# Shaping a nanobody against a YopX domain protein

The target is a YopX protein domain-containing protein from Bacteroidales, possibly just one domain of it.

Target sequence: MANPQEASVKDFDLKKEICFDSIIIKLYDVPTKCKCNRNIVGENEKGELIWQIRDVNPSLDSPFTDIVYVDHEKIIAHNWLGADYYINIRTGIMQIVNRDSRLW

Starting nanobody (VHH): QLQLVESGGGLVQAGGSLRLSCTASGRILLMGWFRQGPGKEREFVASIISISGSTYYADSVKGRFTISRDNAKNTLYLQMNSLKSEDTAVYYCAKLNMVIIEGSGLPYVSADVWGKGTRVTVSS

Predicted structure:
């Protein structure tokens, strides 16, 4: 088998989007034959990429499976392994949601 | 502070047409129309999403109502054709703070600024 290559997220099916005034956040559906933990993007009104989610654990196959509205500043992203992250809608910066410790 | 002013409501016979307008005092990229009939909850009618250019309609108005906007005038329109008595309501323009689109279903929308409403009465 040839080594897997990181595929462009735009080649995947669009699963969900959350539209705000200045940015649209898109979640792509990653096929089981592909490995991509970076399947959330933020785009401006021209469709230009503003940010793409960072791969926080490249050794795991854990694409995001859902994005959930929280407020004007952030969403929650849920990955395949059950972890939740706050995502800043303007920057794409992630912060893990931890039930037994404080968020910084 | 952002203000939304609806106009164009009135009395119209069933089968008739009416065009509602909503003028905003500032620039708004996510807007929609809602309505509240007598004794009913406020319900979604239509929305337009400027970033994607998409429009969405409640099933009860599809094919009869058309939402549009004029960016130069900061004005949202709702063209209502083939009006029925069930369309009798106060119609509200709203600024949406987010729109969620998943699959082929209706979008989930949340509004944070409302107009005063314009009354539409459809008589037989």
């Amino acid at each position: 088998m040839a080594n897997p290559q990181e595929a462009s997220v735009k080649d995947f099916d669009l699963k969900k989007e959350i539209c705000f005034d200045s940015i649209i956040i898109k979640l792509y559906d990653v096929p089981t034959k592909c490995k991509c933990n970076r399947n959330i993007v933020g785009e401006n009104e021209k469709g230009e990429l503003i940010w793409q989610i960072r791969d926080v654990n490249p050794s795991l196959d854990s694409p995001f499976t859902d994005i959930v509205y929280v407020d004007h500043e952030k969403i929650i992203a849920h990955n395949w392994l059950g972890a939740d992250y706050y995502i800043n809608i303007r920057t794409g910066i992630m912060q893990i949601v931890n039930r037994d410790s404080r968020l910084w | 502070q952002l203000q939304l002013v609806e106009s164009g409501g009135g009395l119209v016979q069933a089968g008739g047409s009416l065009r509602l307008s909503c003028t905003a005092s500032g620039r708004i990229l996510l807007m929609g129309w809602f309505r509240q009939g007598p004794g009913k909850e406020r319900e979604f009618v239509a929305s337009i999403i400027s970033i994607s250019g998409s429009t969405y309609y409640a099933d009860s108005v599809k094919g009869r109502f058309t939402i549009s906007r004029d960016n130069a005038k900061n004005t949202l329109y709702l063209q209502m054709n083939s009006l029925k008595s069930e369309d009798t309501a106060v119609y509200y323009c709203a600024k949406l703070n987010m729109v969620i689109i998943e699959g082929s279903g209706l979008p989930y929308v949340s509004a944070d600024v409302w107009g005063k409403g314009t009354r539409v009465t459809v008589s037989s």

The site centres on a target strand running from K15 to F20, charged at one end (K15, K16, E17) and hydrophobic at the other (I18, C19, F20). Nearby lie the target's Y69 and the loops carrying D21 and E45. The nanobody's third binding loop, CDR3, pairs with the strand through backbone hydrogen bonds, while CDR1 and CDR2 add side-chain contacts.

Numbering is sequential along each chain and follows no antibody scheme. Every structure and outcome here comes from a prediction model, and nothing was measured. Each step modifies the current lead, the best design so far, and is compared with it.

## The hydrophobic patch around C19

Problem 1: What happens with L30Y in CDR1 and V99R in CDR3?

Solution: The variant is far inferior by the score, and the model cannot place it reliably. Binder L30 originally rests against target C19 and F20, while V99 bonds to the C19 backbone. A bulky ring or a charge may suit this patch poorly, but the two effects cannot be separated.

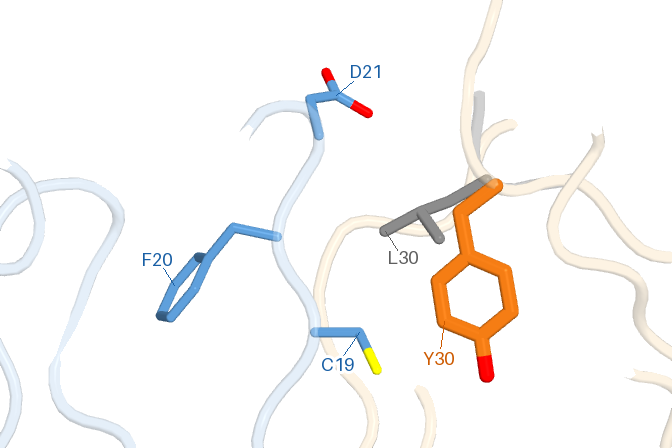
L30Y overlaid on the earlier pose, with the old side chain gray, the new one orange and target C19, F20 and D21 blue. Dashes in these pictures mark polar contacts in a single prediction; the text goes by what most predictions agree on, which may be fewer bonds.

Problem 2: How does V99I fare alone?

Solution: It is level by the score, so the starting design remains the current lead. Isoleucine keeps the backbone bond to target C19. Binder G103 gains one to target K15, without evident benefit.

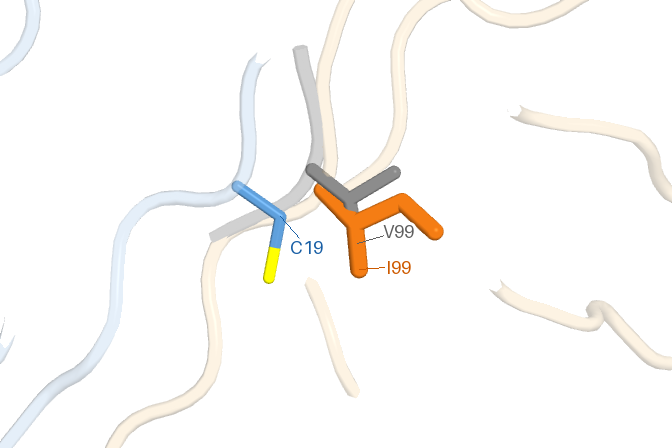
V99I beside target C19.

Problem 3: What does shortening a CDR1 side chain with L30V do?

Solution: The variant underperforms in silico and has no dependable pose. In this design, leucine's longer reach may be needed to touch both C19 and F20 on the target.

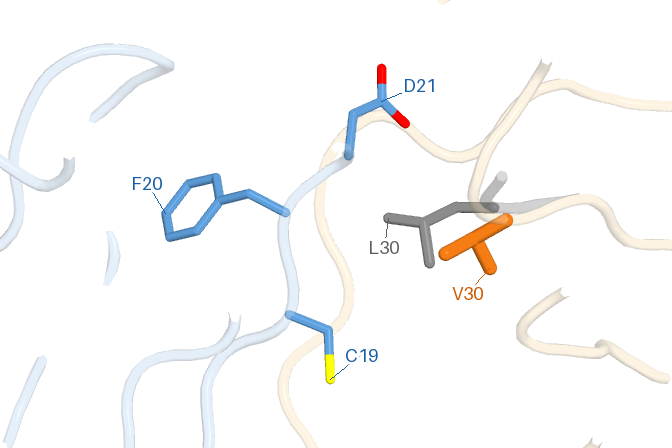
L30V overlaid on the earlier pose, near target C19, F20 and D21.

Problem 4: And M98L, in CDR3?

Solution: It is superior by the score and becomes the current lead. Both side chains lie against target Y69, but leucine is less flexible and may settle there more readily. Meanwhile, binder L30 loses touch with target F20.

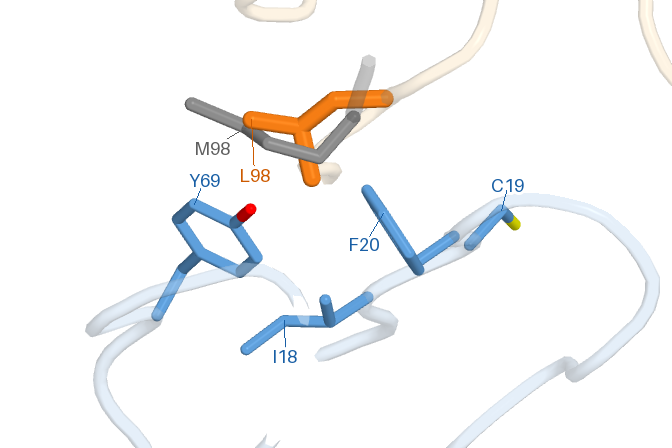
M98L among target I18, C19, F20 and Y69.

## Along the paired strands

Problem 5: What follows from two larger CDR3 residues, L98W and I100R?

Solution: By the model, this variant is far less likely to bind, and its placement is uncertain. In the current lead, L98 meets target Y69 and I100 meets target I18. Tryptophan could crowd the first contact, or arginine's charge could spoil the second.

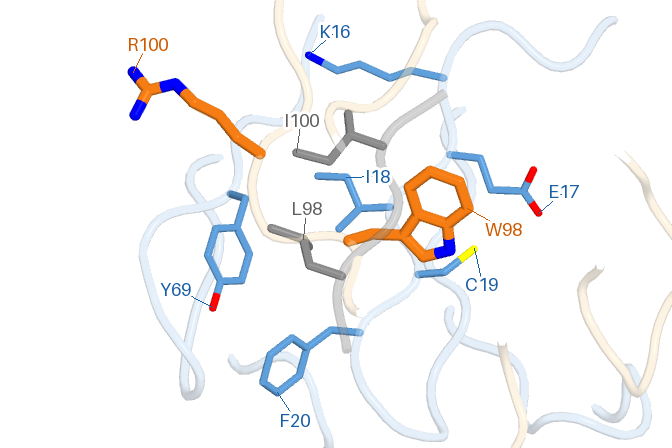
L98W and I100R overlaid on the earlier pose, beside target K16 through F20 and Y69.

Problem 6: How does V99I behave with L98 in place?

Solution: The score is again essentially unchanged, and valine stays. The bond to target C19 uses backbone atoms, which both of these strand-favoring residues supply.

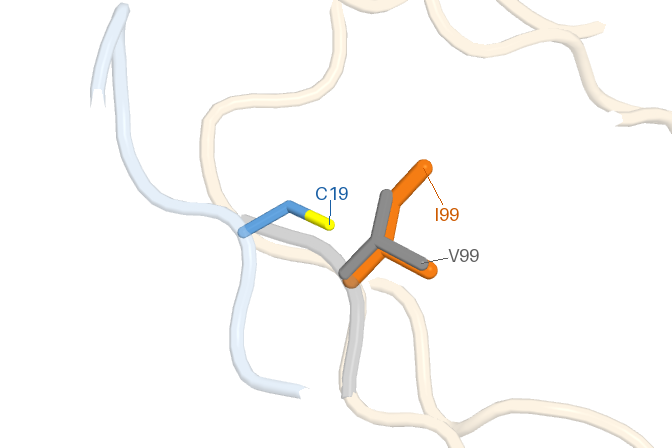
V99I next to target C19.

Problem 7: What about R27D in CDR1 with N97V in CDR3?

Solution: The pair is inferior by the score. Binder R27 forms a salt bridge with target E45, whereas the negatively charged D27 finds no lasting partner. V97 touches target F20 but lacks the backbone bond that N97 makes to target D21. Either loss could be responsible.

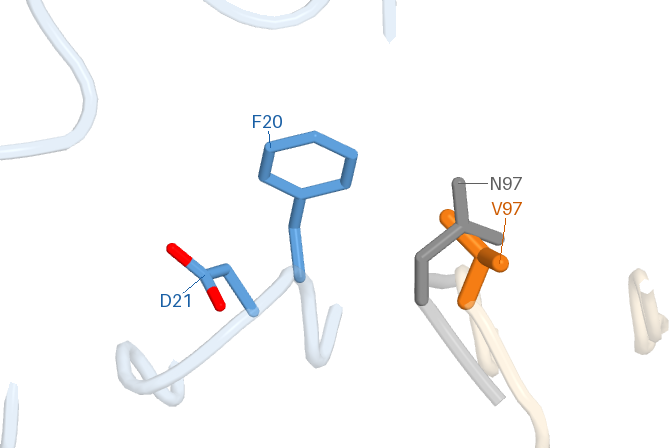
N97V beside target F20 and D21.

Problem 8: What does reversing a CDR3 charge with E102R do?

Solution: It underperforms heavily in silico, leaving no trustworthy pose. Binder E102 lies along target K16 and forms a salt bridge with it, although the acidic target D66 is also close. Arginine would bring positive charge toward K15 and K16, so repulsion is a plausible cause.

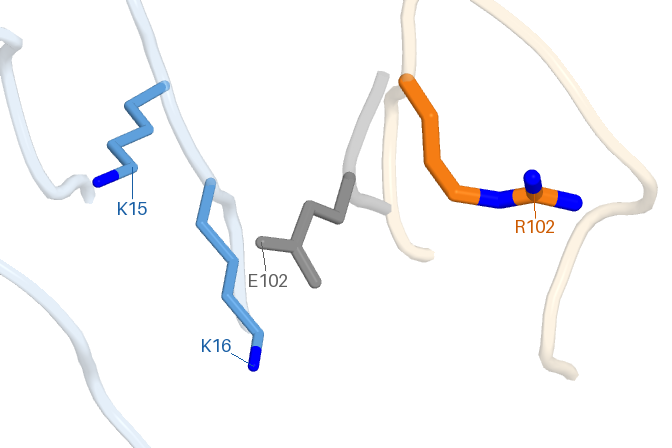
E102R overlaid on the earlier pose, near target K15 and K16.

Problem 9: How does V99I fare alongside P107T, farther along CDR3?

Solution: The pair outperforms the current lead in silico, and both substitutions are kept. I99 retains the bond to target C19, binder G103 gains a backbone bond to target K15, and binder E102 is no longer close to target D66. Neither residue at 107 touches the target consistently. Since V99I alone changes little, P107T probably contributes, by itself or in combination, perhaps by freeing the loop from proline's constraint.

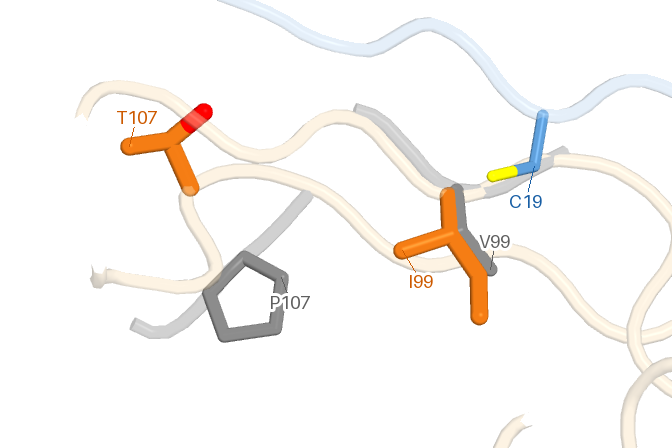
V99I and P107T, shown with target C19.

Problem 10: What if CDR3 takes on two charges, I100R and G103E?

Solution: Binding becomes far less likely by the model, which finds no convincing arrangement. Arginine replaces the hydrophobic partner of target I18, and glutamate replaces the flexible glycine bonded to target K15. Either might disturb the strand pairing.

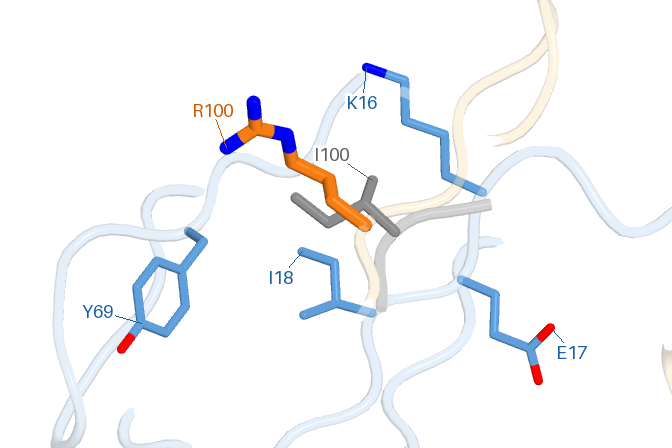
I100R near target K16, E17, I18 and Y69.

Problem 11: What does E102R do in the loop that now carries I99 and T107?

Solution: It is again far inferior by the score, with no reliable placement. Here E102 touches target K16 without a salt bridge, which suggests that the trouble goes beyond losing one ion pair. Arginine's charge or bulk may be unwelcome beside the lysines.

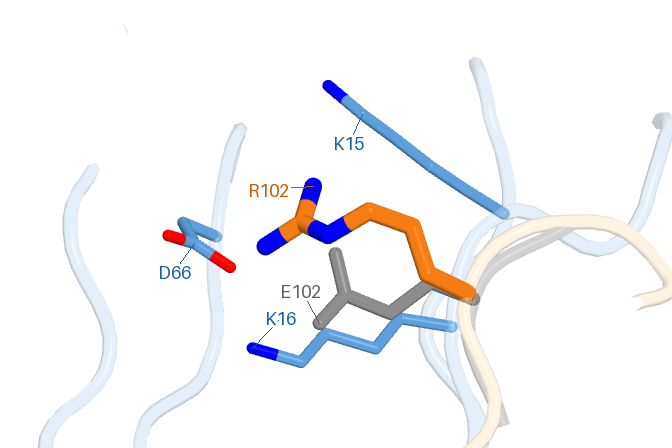
E102R with target K15, K16 and D66.

## CDR1, CDR2 and the flanking loops

Problem 12: How does I51T in CDR2 combine with I100R?

Solution: The variant underperforms by a wide margin in silico, and its pose is unresolved. In the current lead, I51 leans on target E45 and K46, and I100 on target I18. Every variant containing I100R fares badly, which casts suspicion on it, although it is never tested alone.

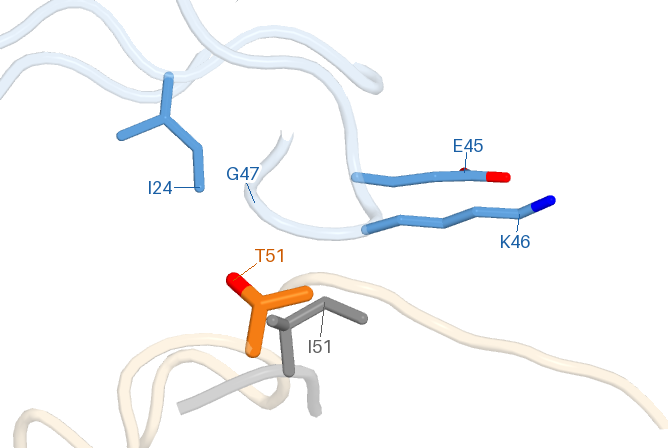
I51T near target I24, E45, K46 and G47.

Problem 13: What comes of two histidines, L29H in CDR1 and I101H in CDR3?

Solution: The design is less likely to bind, by the model. H29 keeps leucine's contacts with target S22 and E45 and adds a hydrogen bond to E45. H101 keeps the backbone bond to target E17 but loses isoleucine's packing there. Among other shifts, binder Y56 gains a hydrogen bond to E17, while binder N97 loses its backbone bond to target D21. The new polar contacts apparently do not make up for the losses.

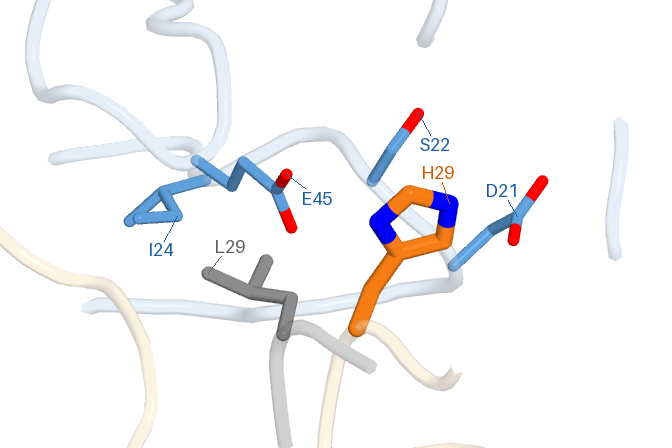
L29H among target D21, S22, I24 and E45.

Problem 14: Does moving a side-chain branch in CDR2, with I49L, matter?

Solution: The two designs perform alike in silico, so isoleucine stays. I49 only grazes target C19, and L49 only grazes E17 and C19, probably too lightly for the shape to count.

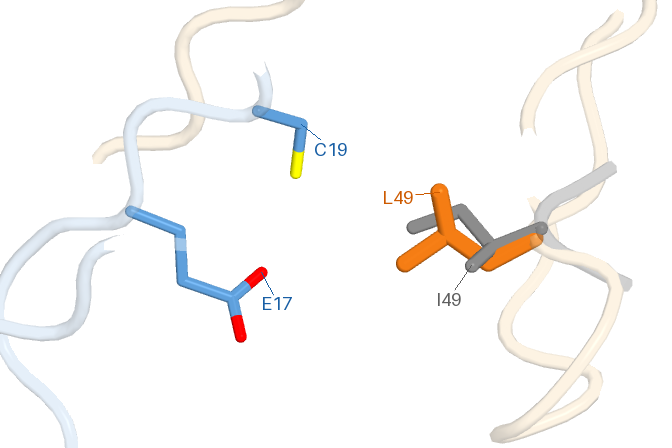
I49L beside target E17 and C19.

Problem 15: What does L30V do in the current lead?

Solution: This time it is superior by the score and is carried forward. Valine makes only faint contact with target C19, while binder I99 now nestles against that cysteine. Unlike in step 3, L30 has already lost its contact with target F20, and position 99 is larger. Shortening residue 30 may therefore cost little and make room for I99.

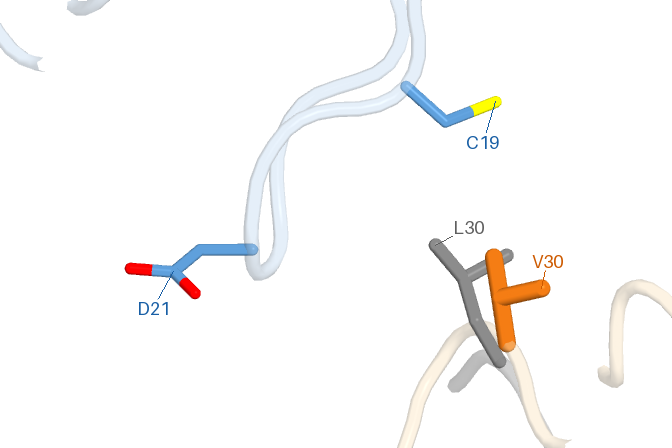
L30V near target C19 and D21.

## From the aromatic pair to K15

Problem 16: What is the effect of I51S in CDR2 with N97W in CDR3?

Solution: The model finds this variant more likely to bind, and it becomes the current lead. S51 maintains the contact with target K46. W97 keeps the backbone bond to target D21 and lays its ring against target F20 and Y69, as binder L98 gives up contact with F20. Aromatic packing is an appealing explanation, though serine may share the credit.

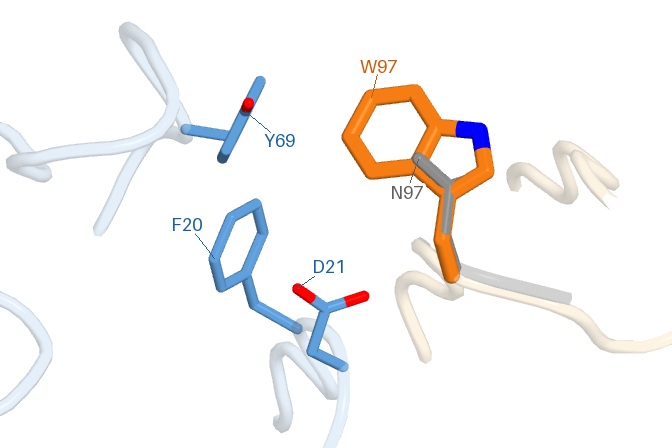
N97W with target F20, D21 and Y69.

Problem 17: How do two conservative CDR3 substitutions, L98V and I99L, turn out?

Solution: They are far inferior by the score. V98 still touches target Y69 and adds F20, and L99 keeps both the bond and the packing at target C19. Binder W97, however, shifts from target Y69 toward D21. That shift, or leucine's weaker preference for strands at 99, may matter, but the contacts do not explain so large a drop.

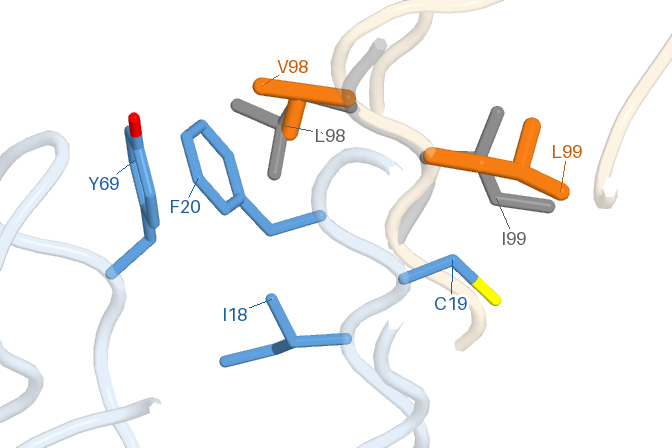
L98V and I99L among target I18, C19, F20 and Y69.

Problem 18: What about K95R and G103M, both in CDR3?

Solution: By the model, binding is about as likely as before, and neither is kept. R95 merely brushes target D21, where lysine forms a salt bridge. M103 trades glycine's backbone bond to target K15 for packing against it. Binder R27 and L29 each lose a contact, while binder D112 is no longer near the like-charged D21, so gains and losses may cancel.

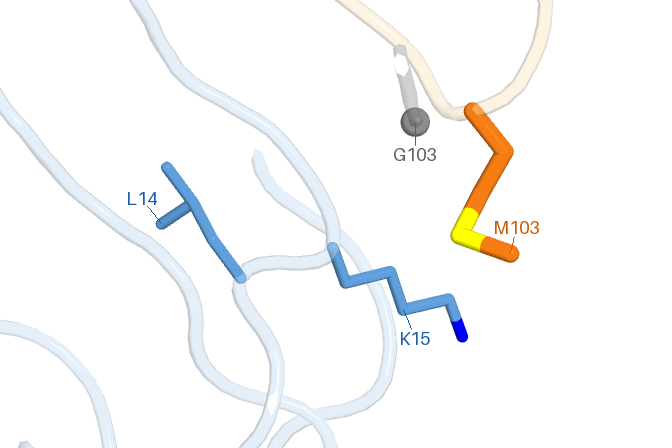
G103M beside target L14 and K15.

Problem 19: What does trimming a CDR3 side chain with I101V do?

Solution: It roughly ties by the score, and isoleucine remains. Valine preserves the backbone bond to target E17 but loses the packing against it, which suggests that this packing matters little.

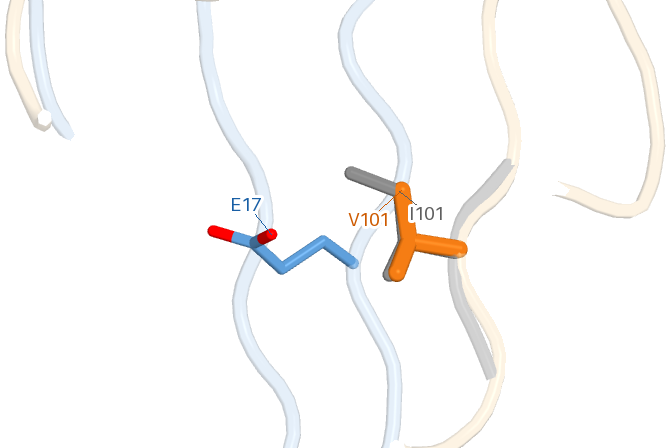
I101V next to target E17.

## The whole interface

The best design is the one from step 16, which far outperforms the start in silico and has a confidently predicted interface. It carries L30V, I51S, N97W, M98L, V99I and P107T.

Final nanobody: QLQLVESGGGLVQAGGSLRLSCTASGRILVMGWFRQGPGKEREFVASIISSSGSTYYADSVKGRFTISRDNAKNTLYLQMNSLKSEDTAVYYCAKLWLIIIEGSGLTYVSADVWGKGTRVTVSS

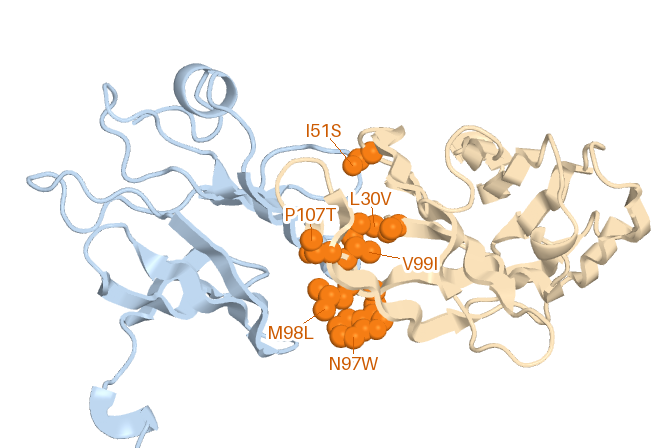
The final complex, with the target pale blue, the binder pale orange and side chains that differ from the start as orange spheres.

The predictions favor a binder that pairs its backbone with the target's strand: binder positions 97, 99, 101 and 103 bond to target D21, C19, E17 and K15, respectively. Isoleucine or valine suits 99 and 101, plausibly because branching near the backbone encourages an extended chain.

Hydrophobic side chains complete the fit, with binder W97 against target F20 and Y69, L98 against Y69, and I100 against I18. Glutamate is favored over arginine at 102, beside target K16. Around this core, binder R27 and L29 reach target E45, S51 meets K46, and K95 forms a salt bridge with D21 that appears dispensable. Position 30 favors an aliphatic residue near target C19, with the best size depending on its neighbours.

The clearest thing to avoid, according to the predictions, is arginine at 102. They also disfavor the variants with arginine at 99 or 100, tyrosine at 30 or tryptophan at 98, as well as R27D with N97V, L29H with I101H, and L98V with I99L. All of those come from paired substitutions, so the warning applies most firmly to the combinations.